Interviewer: The target is bacterial 1-deoxy-D-xylulose-5-phosphate synthase, possibly just one domain of it.

Target sequence: MPSKSSTQSRIIWIECKGDDGIVGPARIGRVTFSKSGKSLYYRGDRFVTLAGQGFKSNYMRVGTHEHYWISRCRKDGRDALYNTDIVIDDEVQEEYWTEIRKKAENVNISCFQATGKTTR

Starting binder: DALLDDLLAFADQHFPLGDYSDEVAERIARRFARRNRDRYAPLASLDFENSPFFREFRRSFRRELREELRQ

Structure prediction before any mutation:
Amino acid sequence: MPSKSSTQSRIIWIECKGDDGIVGPARIGRVTFSKSGKSLYYRGDRFVTLAGQGFKSNYMRVGTHEHYWISRCRKDGRDALYNTDIVIDDEVQEEYWTEIRKKAENVNISCFQATGKTTR
Amino acid sequence: DALLDDLLAFADQHFPLGDYSDEVAERIARRFARRNRDRYAPLASLDFENSPFFREFRRSFRRELREELRQ
Repeated sequence: MPSKSSTQSRIIWIECKGDDGIVGPARIGRVTFSKSGKSLYYRGDRFVTLAGQGFKSNYMRVGTHEHYWISRCRKDGRDALYNTDIVIDDEVQEEYWTEIRKKAENVNISCFQATGKTTR
Repeated sequence: DALLDDLLAFADQHFPLGDYSDEVAERIARRFARRNRDRYAPLASLDFENSPFFREFRRSFRRELREELRQ
């Protein structure tokens, strides 16, 4: 087990953005960050910050034109920008529920629906 | 609360994800307040940086970031 409280990886919320909202379900997965935090890596893909230039998006998958909303997973679960279905990557499922959400009774939940923070 | 949600979304929109220090958190809160002063009456105050509301807001923001980043 890692002995350090700060890690090179985090469990992160990932929404792929289309022209009119989210494309497919959002995912919760493990990512790593570049030293500056301007790049992150998820499942072998590199994502770079849009530095505030995106429309309700903050990262772009390198080598594509796909824009993403990527954010930290909050204890209260209020992560979604849009209403969406969520799929939790298997490798983070237990840790997400027990360590981030503090809801160990939910440890077997692999997908759910979330209410977005966008009011209009 | 809706103001905290907007602040956190602003931070994620305009700053790289990562470990926010107290200095970065302070900078984010100030930029948010300046960009949104007309949308929120407490932020429209002439002396908003010294107001009890803004001080509590920054404290709450730093607490939220530390809790999220410890996960």

Designer: Every structure and binding outcome here is a prediction, with no affinity measurement behind it.

Interviewer: What does p.Asp5His + p.Gln13Met do in the binder's first helix?

Designer: Computed binding goes up, making this the current lead. Asp5 forms salt bridges with the target's Arg74 and Arg78; His5 instead packs against both and makes backbone hydrogen bonds. Met13 gives up glutamine's hydrogen bonds to the target's Gly52, Gly54 and Ser57, keeps Trp69 and reaches Lys56. The pose also shifts, so neither change can take sole credit.

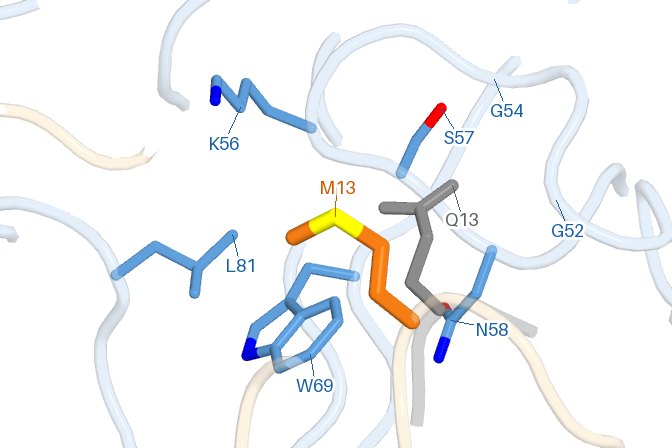
The change p.Gln13Met near the target's Lys56 and Trp69, with the old side chain gray, the new one orange and target residues blue. The close-ups each come from a single predicted structure, whose polar contacts are dashed; some don't hold up in repeat predictions, and the text doesn't count them.

Interviewer: And p.Leu17Arg, in the following loop?

Designer: This is expected to be a much weaker binder. Leu17 rests against the target's Phe33, Tyr59, Ile70 and Ser71, a largely nonpolar patch that probably suits a charge poorly. No reliable pose emerges with arginine.

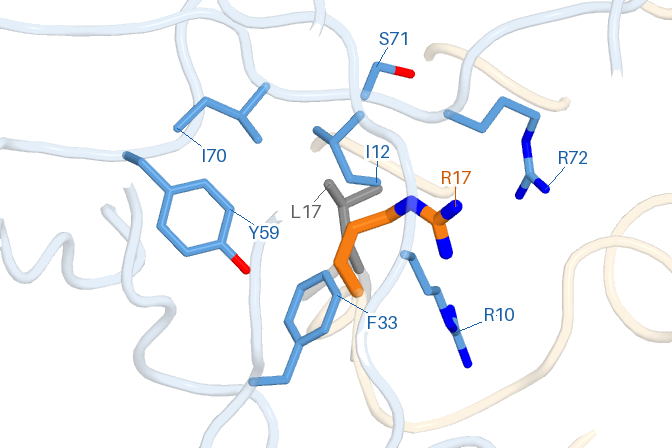
The change p.Leu17Arg beside the target's Phe33, Tyr59 and Ile70.

Interviewer: What about p.Leu17Met?

Designer: Computed binding goes down, though less steeply, and the pose is uncertain. Methionine is nonpolar too, so the patch may care about shape, preferring a branched side chain to a long, flexible one.

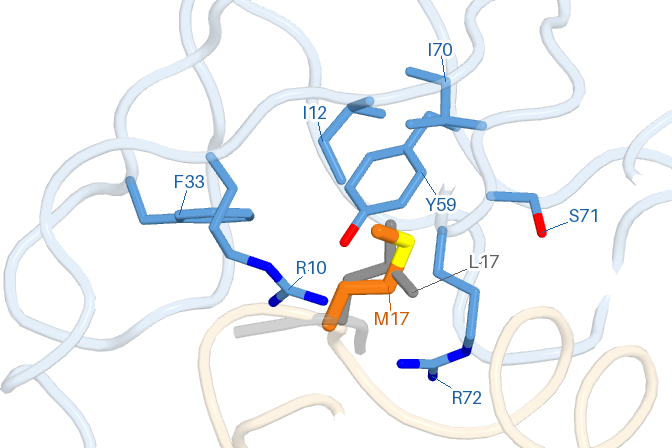
The change p.Leu17Met beside the target's Phe33, Tyr59 and Ile70.

Interviewer: How does p.Asp6Glu + p.Met13Gln compare?

Designer: It is expected to be a weaker binder. It lengthens the acid that pairs with the target's Lys117 and replaces the methionine lying against Lys56 and Trp69. Either could matter, and the new contacts are unresolved.

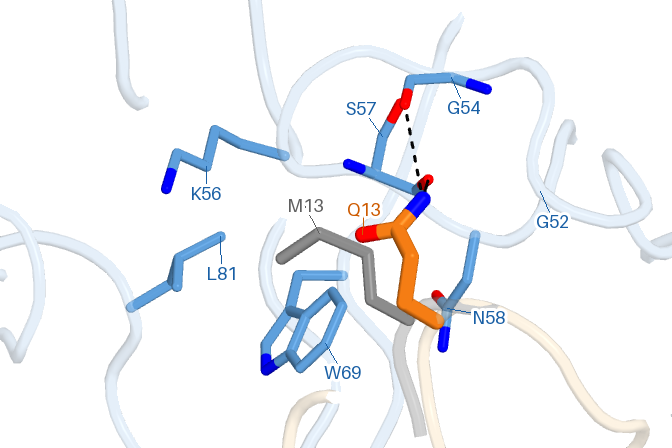
The change p.Met13Gln near the target's Lys56 and Trp69.

Interviewer: What happens with p.Ala44Asp?

Designer: Computed binding stays about level, so the current lead stands. Neither residue makes lasting contact with the target from this loop position, which probably explains the tolerance.

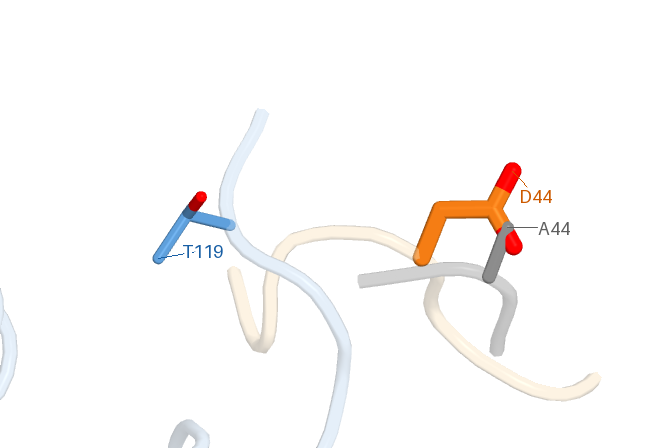
The change p.Ala44Asp with the target's Thr119.

Interviewer: And p.Leu17Ile + p.Asp22Glu?

Designer: This candidate is expected to be a stronger binder and becomes the current lead. Ile17 keeps the target's Phe33, Tyr59 and Ile70 and trades Ser71 for Leu40, perhaps a better nonpolar fit. In the second helix, Glu22 loses aspartate's salt bridges to the target's Arg10 and Arg72 and only grazes the Arg72 loop. Elsewhere, the binder's Glu49 gains a salt bridge to the target's Lys56. The separate contributions are unknown.

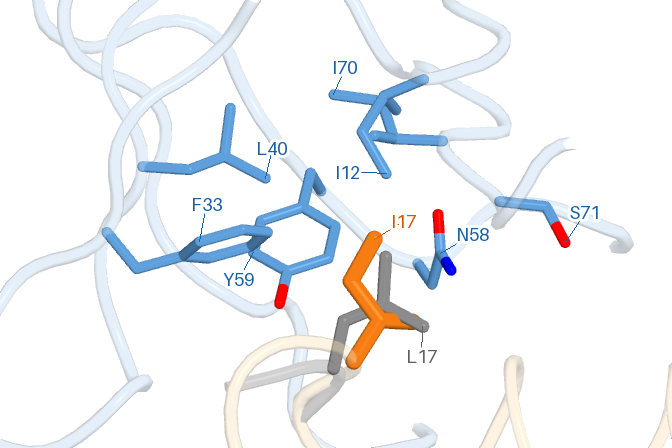
The change p.Leu17Ile among the target's Phe33, Leu40, Tyr59 and Ile70.

Interviewer: Where does p.Glu22Arg + p.Leu46Phe land?

Designer: Computed binding goes down sharply, with no dependable pose. Arg22 may be repelled by the target's Arg72 and Arg74. The binder's Leu46, a loop residue, lies against the target's Tyr82, where a bulkier ring might not fit.

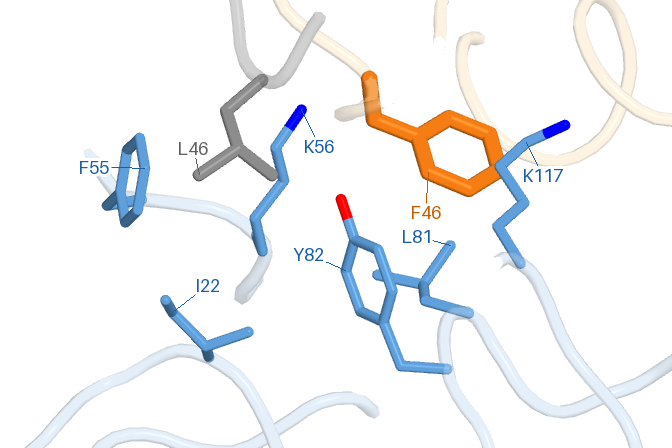
The change p.Leu46Phe, laid onto the earlier design's pose, near the target's Lys56, Leu81 and Tyr82.

Interviewer: What about the loop changes p.Pro16Thr + p.Phe48Leu?

Designer: A much weaker binder is expected. Pro16 touches the target's Lys38, and Phe48 only brushes Lys56. Such light contacts hardly explain it, and the new pose is uncertain. Losing proline may loosen the loop carrying the binder's Ile17.

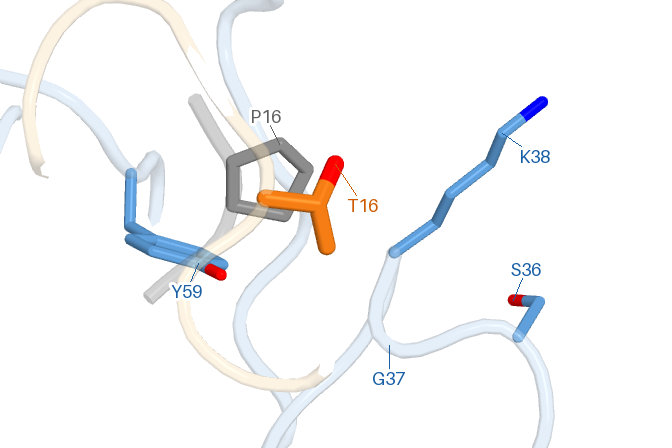
The change p.Pro16Thr near the target's Gly37 and Lys38.

Interviewer: And p.Asp6Thr + p.Glu22Lys?

Designer: Computed binding goes down a long way. Threonine cannot keep Asp6's salt bridge with the target's Lys117, and Lys22 brings positive charge toward its arginines. Both changes plausibly suit this basic surface poorly, though no trustworthy pose confirms that.

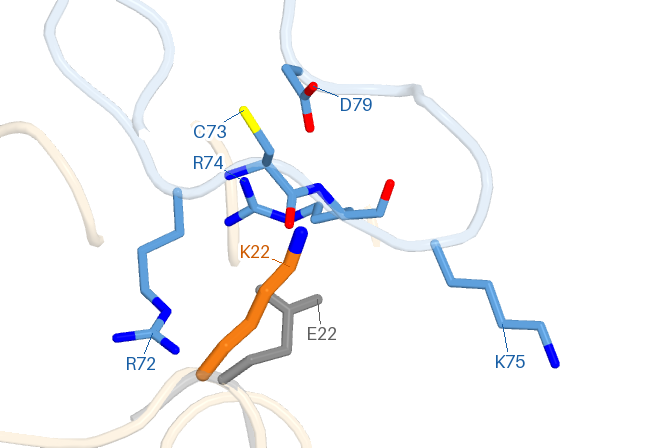
The change p.Glu22Lys, laid onto the earlier design's pose, near the target's Arg72, Arg74 and Lys75.

Interviewer: How does p.Met13Lys + p.Ile17Val fare?

Designer: It is expected to be a far weaker binder, and its placement is unclear. Lysine puts a charge where Met13 now meets the target's Trp69 and Leu81, while the shorter valine may underfill the patch around Phe33 and Leu40.

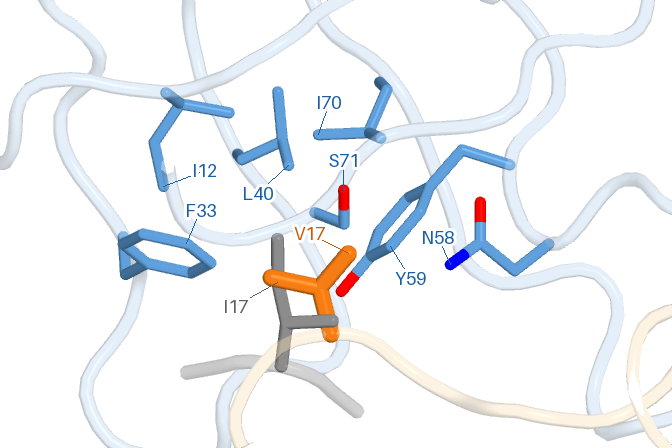
The change p.Ile17Val among the target's Phe33, Leu40, Tyr59 and Ile70.

Interviewer: What does p.Met13Glu + p.Leu43Val give?

Designer: Computed binding goes down steeply, without a settled pose. The target's Trp69 and Leu81 may dislike a neighboring charge of either sign. The binder's Leu43 has no stable target contact, but it could support its own loop.

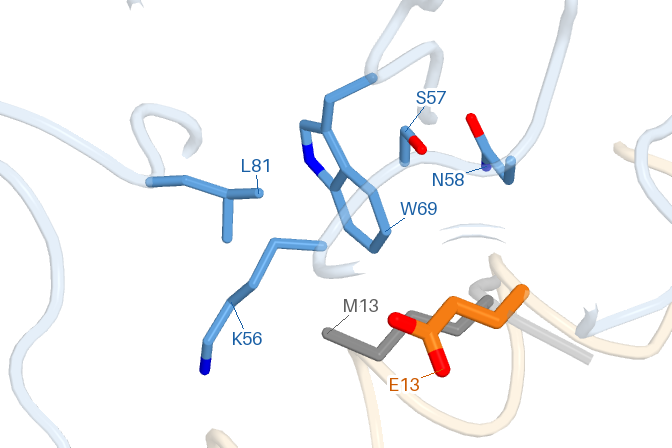
The change p.Met13Glu near the target's Trp69 and Leu81.

Interviewer: And p.Gly18Ala + p.Glu49Leu, both in loops?

Designer: This is expected to be a much weaker binder. Gly18 only skims the target, whereas Ala18 presses on its Phe33 and Gly37. The binder's Ile17 loses contact with Leu40 and Tyr59, including a backbone hydrogen bond, so the added methyl may lever it away. Leu49 still touches the target's Lys56 but forfeits the salt bridge.

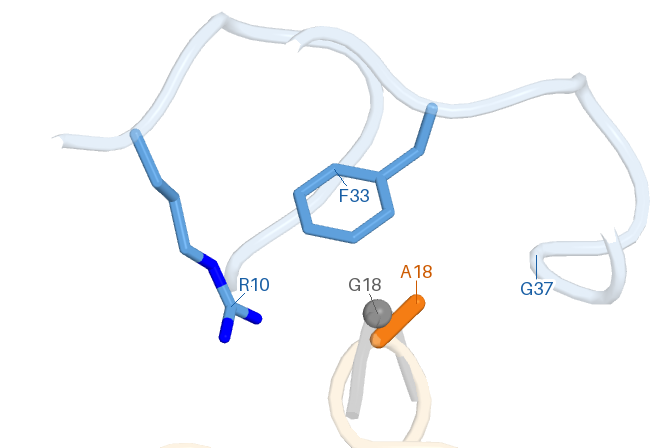
The change p.Gly18Ala beside the target's Arg10, Phe33 and Gly37.

Interviewer: What about p.Gly18Asp + p.Leu43Gln?

Designer: Computed binding goes down heavily, and no pose is convincing. Aspartate may crowd the space by the target's Phe33 and Gly37, or disturb a bend that needs glycine. Making the binder's Leu43 polar could also affect its fold.

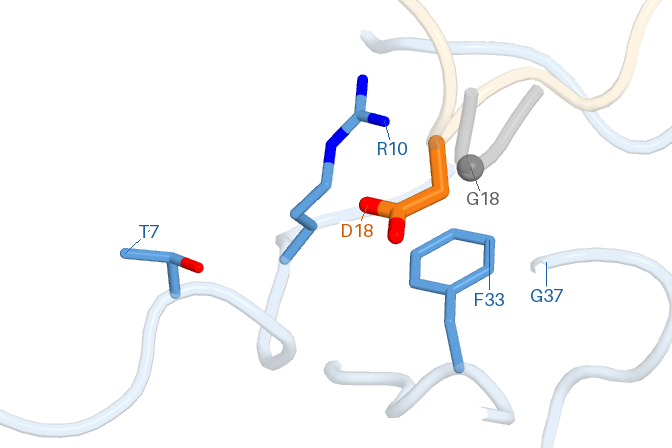
The change p.Gly18Asp beside the target's Arg10, Phe33 and Gly37.

Interviewer: How about p.Pro16Ser + p.Glu22Asp?

Designer: The candidate is expected to be a weaker binder. Asp22 restores the salt bridges to the target's Arg10 and Arg72, but Ser16 only grazes Lys38, where proline packs. The binder's Leu46 and Glu49 also lose their bonds to the target's Lys56. Regained salt bridges need not mean a better interface overall.

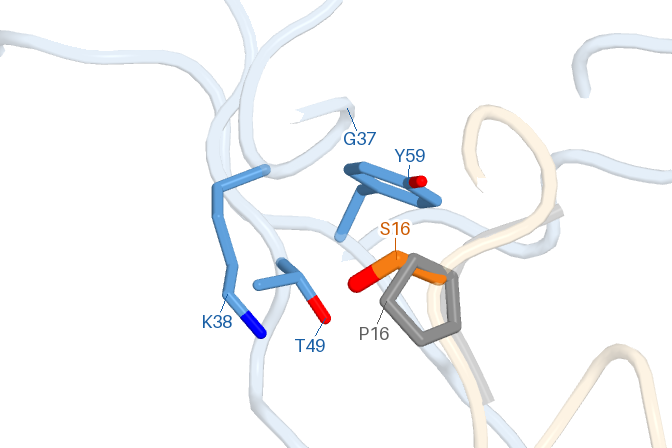
The change p.Pro16Ser near the target's Gly37, Lys38, Thr49 and Tyr59.

Interviewer: And p.His5Asp alone?

Designer: Computed binding goes down. His5 lies against the target's Arg78. Aspartate pairs with Arg74 and Arg78 but also approaches the target's Asp76, and that repulsion may offset the gain. The binder's Asp6 loses its salt bridge to Lys117 as well. This isolates histidine as the preferred residue of the two here.

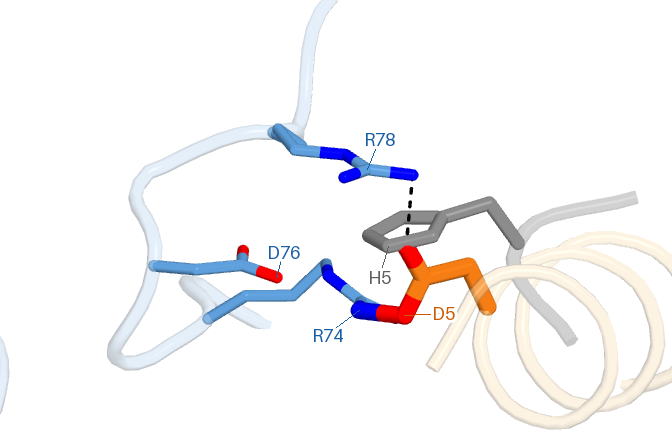
The change p.His5Asp beside the target's Arg74, Asp76 and Arg78.

Interviewer: What does p.Ala9Asp do in the first helix?

Designer: It is expected to be a much stronger binder and becomes the current lead. Asp9 keeps alanine's contact with the target's Trp69 and adds salt bridges to Arg74 and Lys117. The binder's His5 gains a hydrogen bond to Arg74, although Asp6 lets go of Lys117. An acid placed between these positive groups probably accounts for the gain.

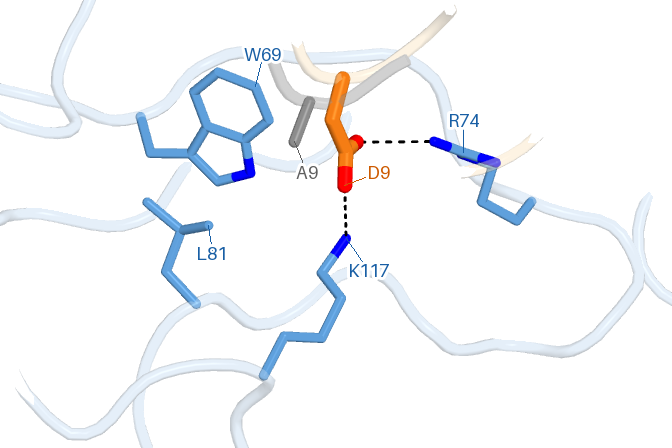
The change p.Ala9Asp among the target's Trp69, Arg74 and Lys117.

Interviewer: Which candidate is best overall?

Designer: That one, carrying p.Asp5His + p.Ala9Asp + p.Gln13Met + p.Leu17Ile + p.Asp22Glu. Its interface is confidently modelled, and it is expected to be a far stronger binder than the starting design.

Final binder: DALLHDLLDFADMHFPIGDYSEEVAERIARRFARRNRDRYAPLASLDFENSPFFREFRRSFRRELREELRQ

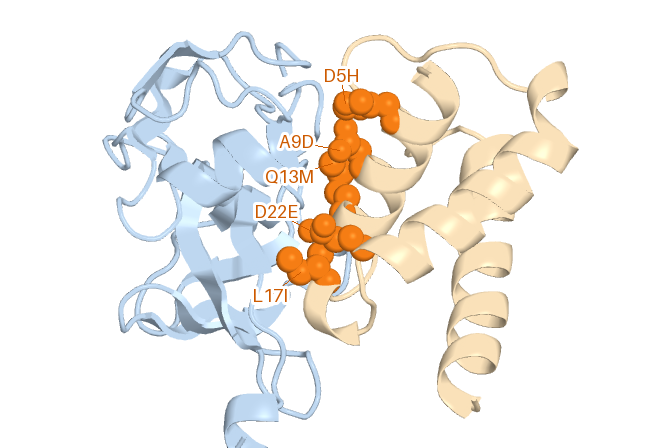
The final complex, with the target pale blue, the binder pale orange and side chains that differ from the start as orange spheres.

Interviewer: What does this target want from a binder?

Designer: The predictions favor carefully placed acids alongside nonpolar packing. On the binder's first helix, that means Asp9 reaching the target's Arg74 and Lys117, Asp12 pairing with Arg72, His5 against Arg74 and Arg78, and Met13 against Trp69. The following loop does best with branched Ile17 in the target's patch of Phe33, Leu40, Tyr59 and Ile70, flanked by Pro16 and Gly18. The binder's Glu22 and Asp47 add contacts with basic target residues.

They disfavor arginine or methionine at binder position 17, and aspartate at 5, near the target's Asp76. Charge at 13, positive charge at 22 and replacing Pro16 or Gly18 also look best avoided, though that evidence comes only from paired changes.